# Fitting a minibinder to an ArnR1-like winged helix domain

The surface this binder covers spans two helices, the loop that links them and a neighbouring pair of strands, and it mixes exposed tyrosines with positively charged lysines. It belongs to an ArnR1-like winged helix-turn-helix domain-containing protein from Candidatus Bathyarchaeota, and the sequence here may be just one domain of that protein.

Target sequence: MTSNSIGMAKFNSHELQFALLKHEKNQIKGQRRGRLDIIAEILLFCEQQKTKTSIMYNTNLNYGQLKVHMDSLISQGLLVKKQNKYLTTDKGYRFLELFAQLNDLLDKY

Starting binder, 83 residues: MLEKIKELLETLSKEELAKFGKMLFKFFDPDAEPEDFDPNVFKSQDEAINFLANQAVRSAKEQGISDEDLLEEIEKIVKEAKQ

The binder meets the target with helix 2, helix 3 and the long loop between them. Each round makes several changes to the reference, the best design so far, so an outcome belongs to the whole set. All structures and binding effects are computed estimates that would need testing at the bench.

## Round 1

Are V41A, E47K and F51M likely to reinforce the interaction?

Result: No, they are predicted to undermine it badly.

All three positions face the target's Tyr57. The binder's Val41, in the loop, and Phe51, on helix 3, pack against it, while Glu47 hydrogen-bonds to it. The variant has no reliable pose, perhaps because the changes strip away packing and a hydrogen-bond acceptor together.

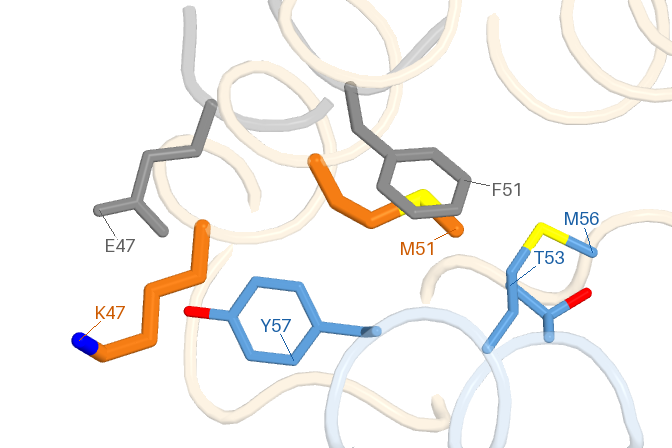
F51M and E47K near the target's Thr53, Met56 and Tyr57, with old side chains gray, new ones orange and target residues blue. The close-ups each come from a single predicted structure, whose polar contacts are dashed; the text counts only contacts that most of the models share.

## Round 2

Is the predicted effect of F42V, E47K and Q55I on affinity enhancing, neutral or detrimental?

Result: Detrimental.

The binder's Phe42 rests on target Thr53 and Tyr57, and its Gln55 hydrogen-bonds to the target backbone at Leu61 and Tyr63. Valine has less reach than phenylalanine, and isoleucine's side chain cannot hydrogen-bond. Either could matter, as could the repeated lysine, but no dependable placement emerges.

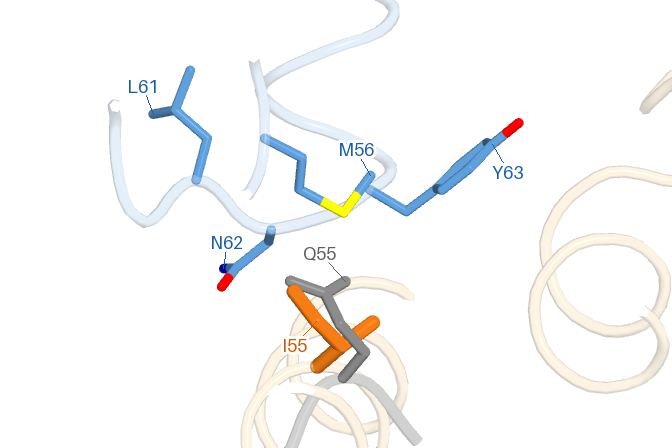
Q55I beside the target's Met56, Leu61, Asn62 and Tyr63.

## Round 3

Where is the A32P, F42L, R58H variant predicted to land relative to the reference?

Result: Below it.

The binder's Ala32 only grazes target Tyr63, but proline would constrain the loop. Leucine removes the ring at position 42, and histidine shortens Arg58, which hydrogen-bonds to target Asn60 from helix 3. The pose is too uncertain to separate these possibilities. The starting design remains the reference.

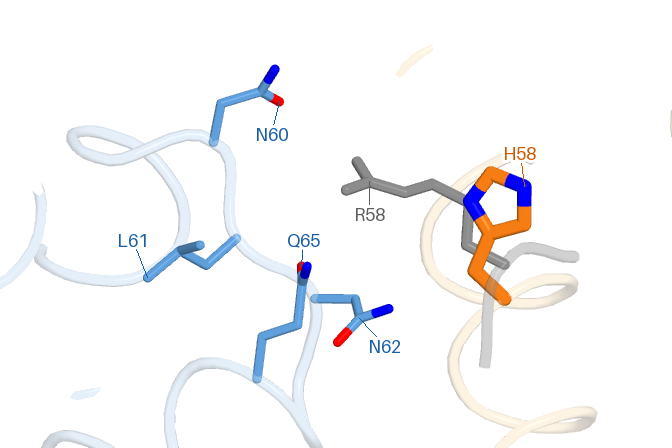
R58H near the target's Asn60, Leu61 and Asn62.

## Round 4

Are D36E, E62Y and Q63F likely to strengthen the interaction?

Result: Yes, by a large predicted margin. This variant becomes the reference.

In the binder's loop, Asp36 offers only a backbone hydrogen bond to target Thr53. Glu36, one carbon longer, keeps that bond, forms salt bridges with target Lys52 and Lys81, and hydrogen-bonds to Tyr86. It takes over Lys52 from the binder's Glu35.

On helix 3, the binder's Tyr62 trades a hydrogen bond to target Asn62 for packing across Asn62, Gly64 and Gln65. The new Phe63 also settles on target Gly64, whose lack of a side chain lets rings approach closely. Either region could supply the gain.

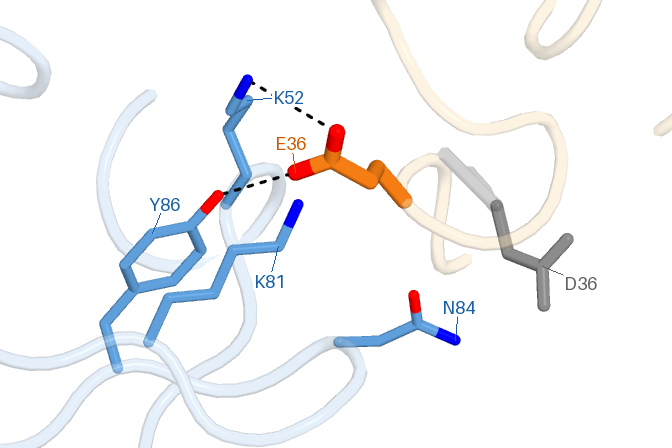
D36E among the target's Lys52, Lys81, Asn84 and Tyr86.

## Round 5

How should D29M, E33L and Y62H be classified for predicted affinity?

Result: Strongly detrimental.

In the reference, the binder's Asp29 forms salt bridges with target Lys52 and Lys67, while Glu33 brushes Lys81. Greasy replacements remove negative charge from a loop facing lysines, and histidine shrinks the ring at binder position 62. Both are plausible costs, though the variant cannot be placed with confidence.

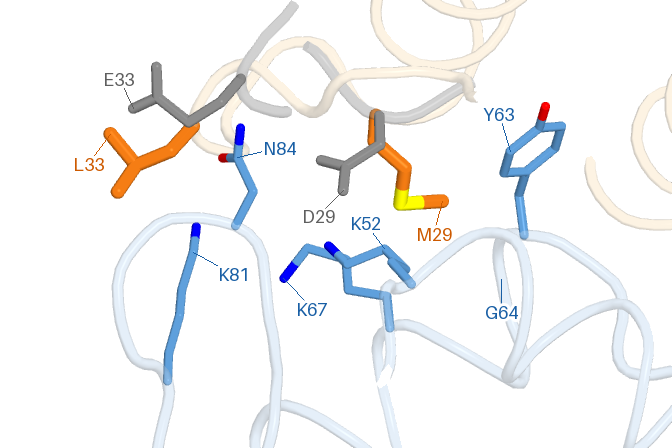
D29M and E33L near the target's Lys52, Lys67 and Lys81.

## Round 6

Where does the D29E, E36K, Y62F variant land against the reference?

Result: Far below it in the prediction.

The binder's Glu29 still pairs with target Lys52, but not Lys67. Lys36 gives up the salt bridges and the bond to target Tyr86, and merely skims Thr53. Binder Phe62 keeps target Gly64 but loses Asn62 and Gln65. Putting a positive charge beside lysines is the likeliest problem, though it is not tested alone.

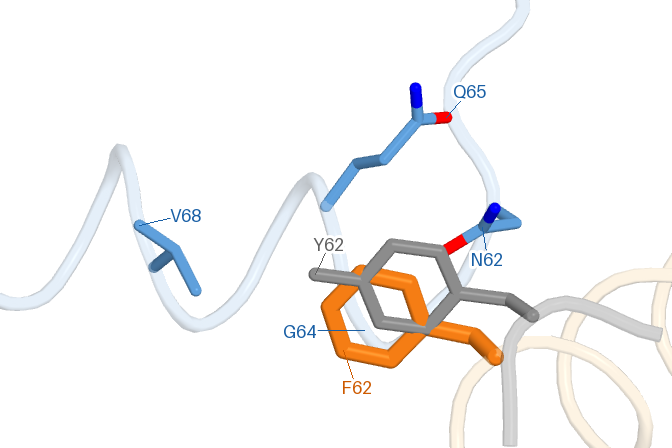
Y62F against the target's Asn62, Gly64 and Gln65.

## Round 7

Is the interaction likely to be reinforced by F25I, E36D and V41K?

Result: No, it is expected to weaken sharply.

The binder's Phe25, on helix 2, spreads over target Lys52, Thr53, Met56 and Tyr63. The changes swap it for a branched side chain, shorten the acid at position 36, and put a charge where Val41 packs on target Tyr57. With no trustworthy pose, the blame stays unassigned.

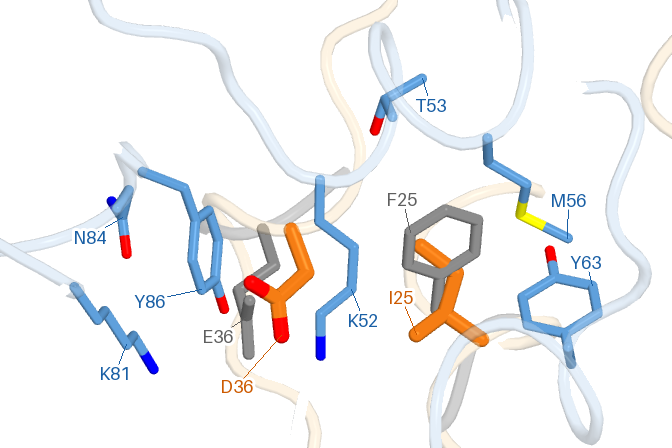
E36D and F25I, overlaid on the reference's pose, near the target's Lys52, Tyr63, Lys81 and Tyr86.

## Round 8

Do F25M, F37Y and R58E count as enhancing, neutral or detrimental for predicted affinity?

Result: Enhancing. The variant is the new reference.

Each changed residue actually touches less. The binder's Met25 keeps only target Tyr63, Tyr37 makes glancing contact with Thr53, and Glu58 drops the bonds to Asn60.

Elsewhere, binder Asp38 gains a hydrogen bond to target Thr51, Phe51 reaches Thr53, and Gln55 bonds to the backbone of Tyr63. A small resettling may help, as may extra negative charge near a lysine-rich surface, but the contacts give no clear answer.

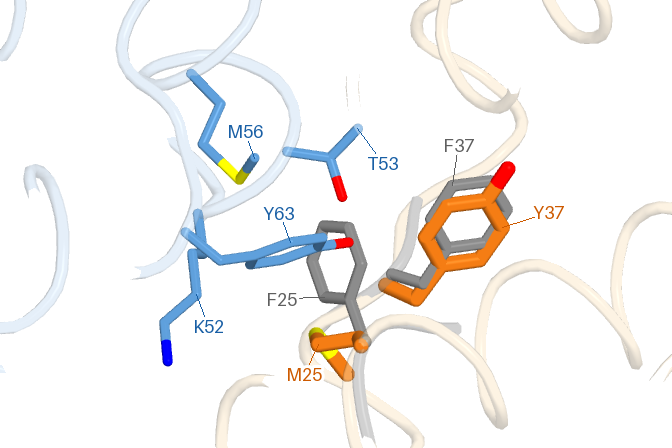
F25M and F37Y beside the target's Lys52, Thr53, Met56 and Tyr63.

## Round 9

Where is the E47S, E58R, F63M variant expected to land?

Result: On par with the reference, which stays in place.

The binder's Ser47 loses the hydrogen bond to target Tyr57, and Met63 sits only loosely by Gly64. Restoring Arg58 brings back the bonds to target Asn60. These effects may cancel, or each may be small.

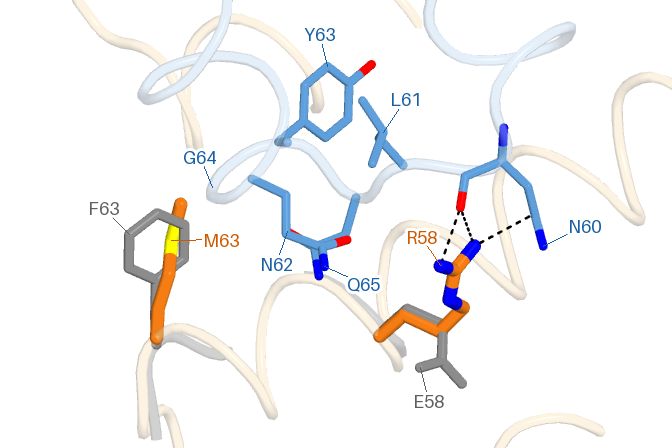
E58R and F63M near the target's Asn60, Asn62, Tyr63 and Gly64.

## Round 10

Are M25Q, E35K and E36A likely to tighten the interaction?

Result: No, a severe loss is predicted.

Glutamine makes the binder's contact with target Tyr63 more polar. In the loop, Glu35, which only grazes target Asn84, turns positive, and alanine removes the acid that pairs with Lys52 and Lys81. No convincing pose results, plausibly because the loop no longer complements those charges.

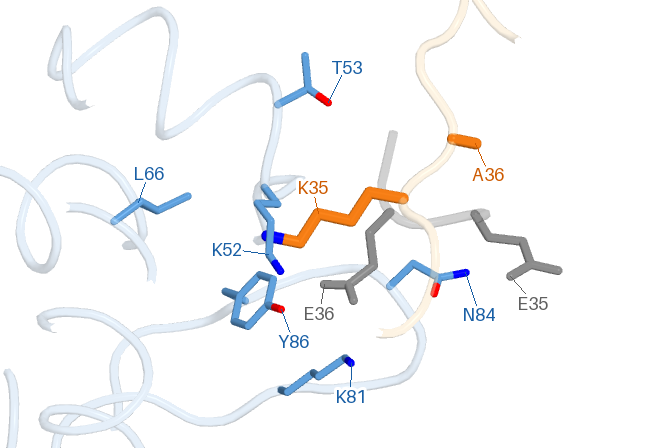
E36A and E35K, overlaid on the reference's pose, near the target's Lys52, Lys81, Asn84 and Tyr86.

## Round 11

What is the predicted effect on affinity of N40G, E47D and K61A?

Result: Enhancing, so all three are carried into the reference.

The binder's Asp47 packs on target Tyr57 and hydrogen-bonds to it, just as glutamate does. Binder positions 40 and 61 have no lasting contact before or after. Glu33 picks up target Asn84, while Val41 and Phe42 let go of Thr53.

The contacts do not explain the gain. Glycine may ease a bend in the loop, and alanine suits a helix while removing a positive charge.

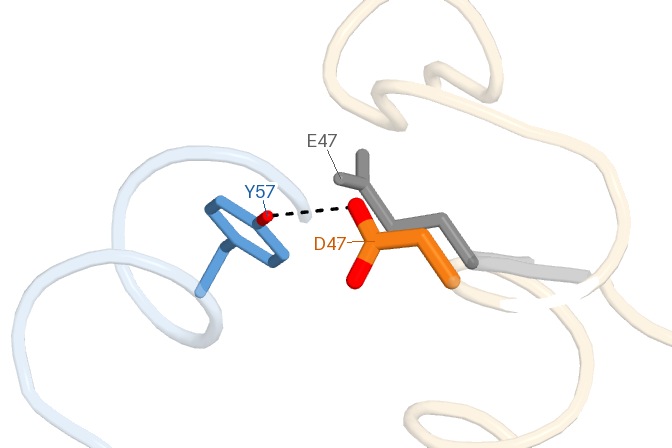
E47D beside the target's Tyr57.

## Round 12

Where do D29E, E36R and D38E leave the design relative to the reference?

Result: Far below it, by prediction.

The binder's Asp29 pairs with target Lys52, and Asp38 hydrogen-bonds to Thr51. Both keep their charge but grow longer, while Arg36 reverses the charge facing target Lys52 and Lys81. The pose is unresolved, but repulsion would fit the earlier result with lysine here.

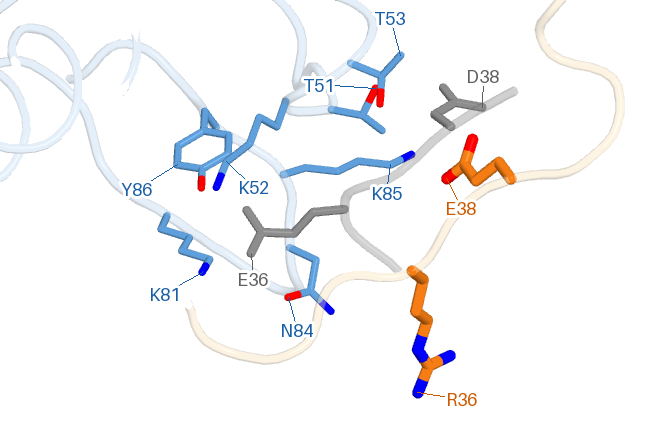
E36R and D38E, overlaid on the reference's pose, near the target's Thr51, Lys52 and Lys81.

## Round 13

Is binding likely to be reinforced by Y37H, V41I and F51L?

Result: No, it is likely to be heavily undermined.

The binder's His37 leaves target Thr53, and Ile41 keeps Tyr57 but loses Ser54. Where Phe51 covers target Thr53, Met56 and Tyr57, leucine hardly reaches Tyr57. The binder shifts, and its Glu36 stops packing on target Lys52. This patch seems to need the right shape as well as hydrophobicity.

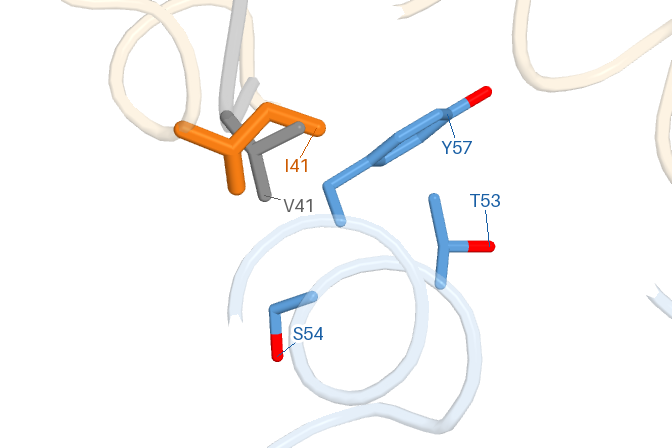
V41I near the target's Thr53, Ser54 and Tyr57.

## Round 14

Are E36A, Q55T and F63L enhancing, neutral or detrimental for modelled affinity?

Result: Highly detrimental.

The binder's Ala36 retains only the backbone bond to target Thr53, which needs no side chain. Thr55 touches target Tyr63 but loses Met56 and the bond to Leu61, and binder Leu63 comes away from Gly64. A new salt bridge from binder Glu33 to target Lys81 apparently cannot compensate.

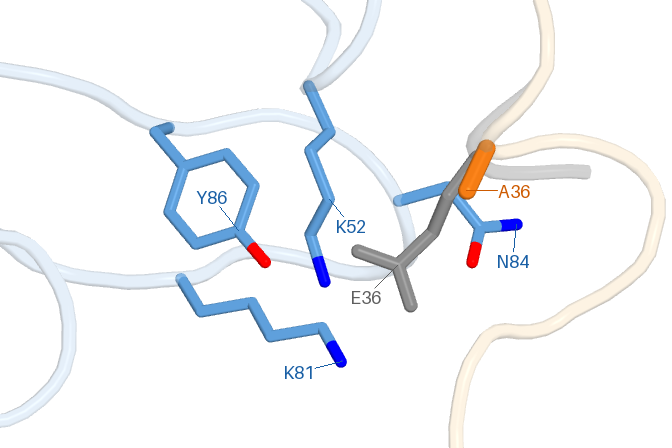
E36A facing the target's Lys52, Lys81, Asn84 and Tyr86.

## Round 15

Where is the Y37E, F42L, K43N variant predicted to rank?

Result: Far below the reference.

The binder's Tyr37 rests on target Thr53, Phe42 packs on Tyr57, and Lys43 grazes the same ring. None of their replacements holds a contact. Even the unchanged Glu36 loses its salt bridge to target Lys52, suggesting that the loop's rings help position it. More negative charge is evidently no guarantee.

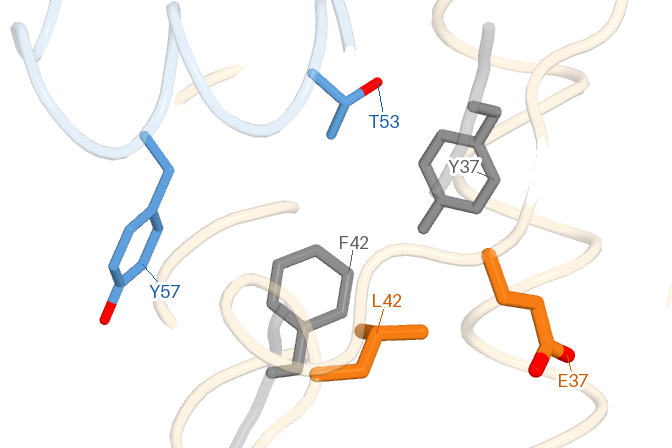
F42L and Y37E near the target's Thr53 and Tyr57.

## Round 16

Are F28N, D38A and V41L likely to reinforce the interaction?

Result: No, the prediction is much weaker.

Asparagine removes the helix 2 ring that packs on target Tyr63. Alanine cannot make binder Asp38's side-chain bond to target Thr51, and leucine reshapes the contact with Ser54 and Tyr57. No firm pose is available to show which matters most.

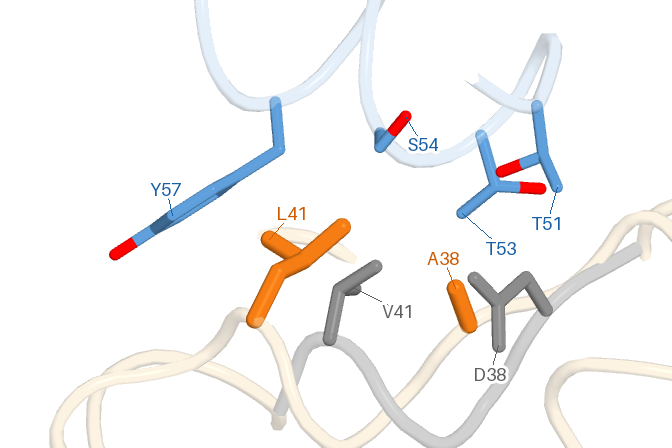
V41L and D38A near the target's Thr51, Ser54 and Tyr57.

## Round 17

How do E36D, D47E and F63Q classify for computed affinity?

Result: Strongly detrimental.

All three restore starting residues. The binder's Asp36 still forms salt bridges with target Lys52 and Lys81, but loses the Tyr86 hydrogen bond and the packing on Asn84. Glu47 keeps its contacts with target Tyr57, though Val41 loses that ring, and binder Gln63 scarcely meets target Gly64. Reach may matter alongside charge at position 36, but the other changes could share the cost.

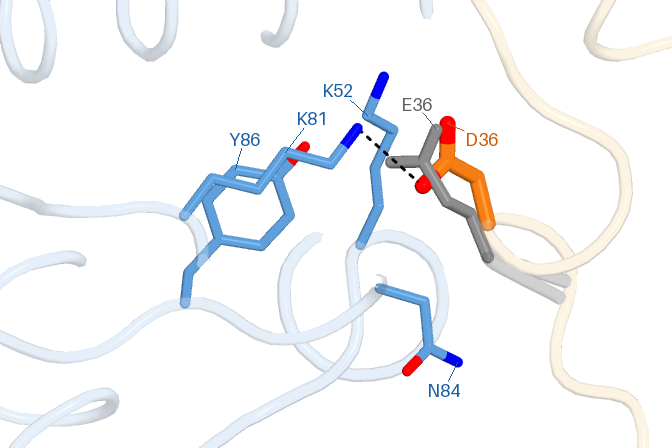
E36D among the target's Lys52, Lys81, Asn84 and Tyr86.

## Round 18

Where does the M25G, E36T, Y37W variant land relative to the reference?

Result: It is predicted to fall far below.

The binder's Gly25 keeps only a trace of contact with target Tyr63, and glycine may loosen helix 2. Short, neutral Thr36 loses the salt bridges and hydrogen bonds. Despite its size, Trp37 just skims target Thr53, and binder Asp38 loses its backbone bond there. The loop appears to lose much of its grip.

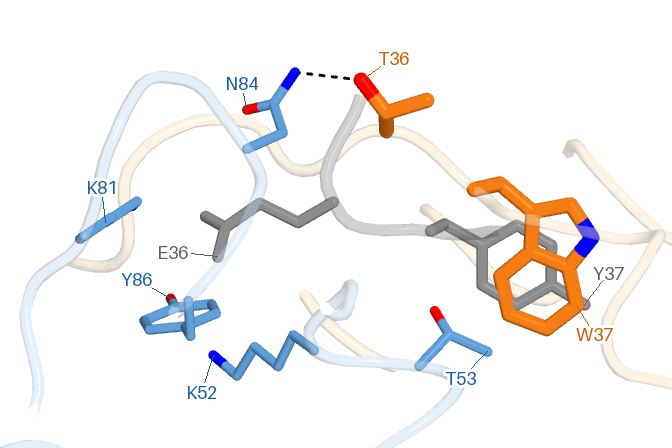
E36T and Y37W near the target's Lys52, Thr53, Lys81 and Tyr86.

## The best design

The round 11 variant is the overall best, with a confidently modelled interface and far better predicted binding than the start. It carries F25M, D36E, F37Y, N40G, E47D, R58E, K61A, E62Y and Q63F.

Final sequence: MLEKIKELLETLSKEELAKFGKMLMKFFDPDAEPEEYDPGVFKSQDDAINFLANQAVESAAYFGISDEDLLEEIEKIVKEAKQ

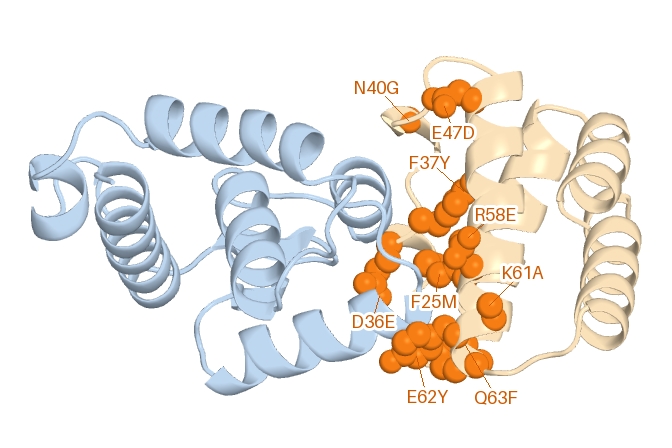
The final complex, with the target pale blue, the binder pale orange and side chains that differ from the start as orange spheres.

## What this target wants

The predictions favor an acidic binder loop, above all Glu36, which reaches the target's Lys52, Lys81 and Tyr86. Every variant replacing that glutamate fares far worse, although always alongside other changes. Binder Asp29 adds a salt bridge to target Lys52, and Asp38 bonds to Thr51 and Thr53.

Around the target's Thr53, Met56 and Tyr57, they favor a compact binder Val41 with rings at positions 37, 42 and 51. Binder Asp47 hydrogen-bonds to that tyrosine, though a variant with serine there holds level.

The target's Tyr63 takes hydrophobic packing from binder Met25 and Phe28, while binder Gln55 and Ser59 bond to the backbone of target Leu61 and Tyr63, respectively. Over target Gly64, the predictions favor binder Tyr62 and Phe63, with methionine at 63 tolerated in one combination.

They disfavor positive, neutral or shorter side chains at binder position 36, stripping acids from the loop, and trading Phe42 or Phe51 for non-aromatic residues. Even swaps that look conservative deserve caution here, since the favored side chains seem to depend on length and shape as well as chemical class.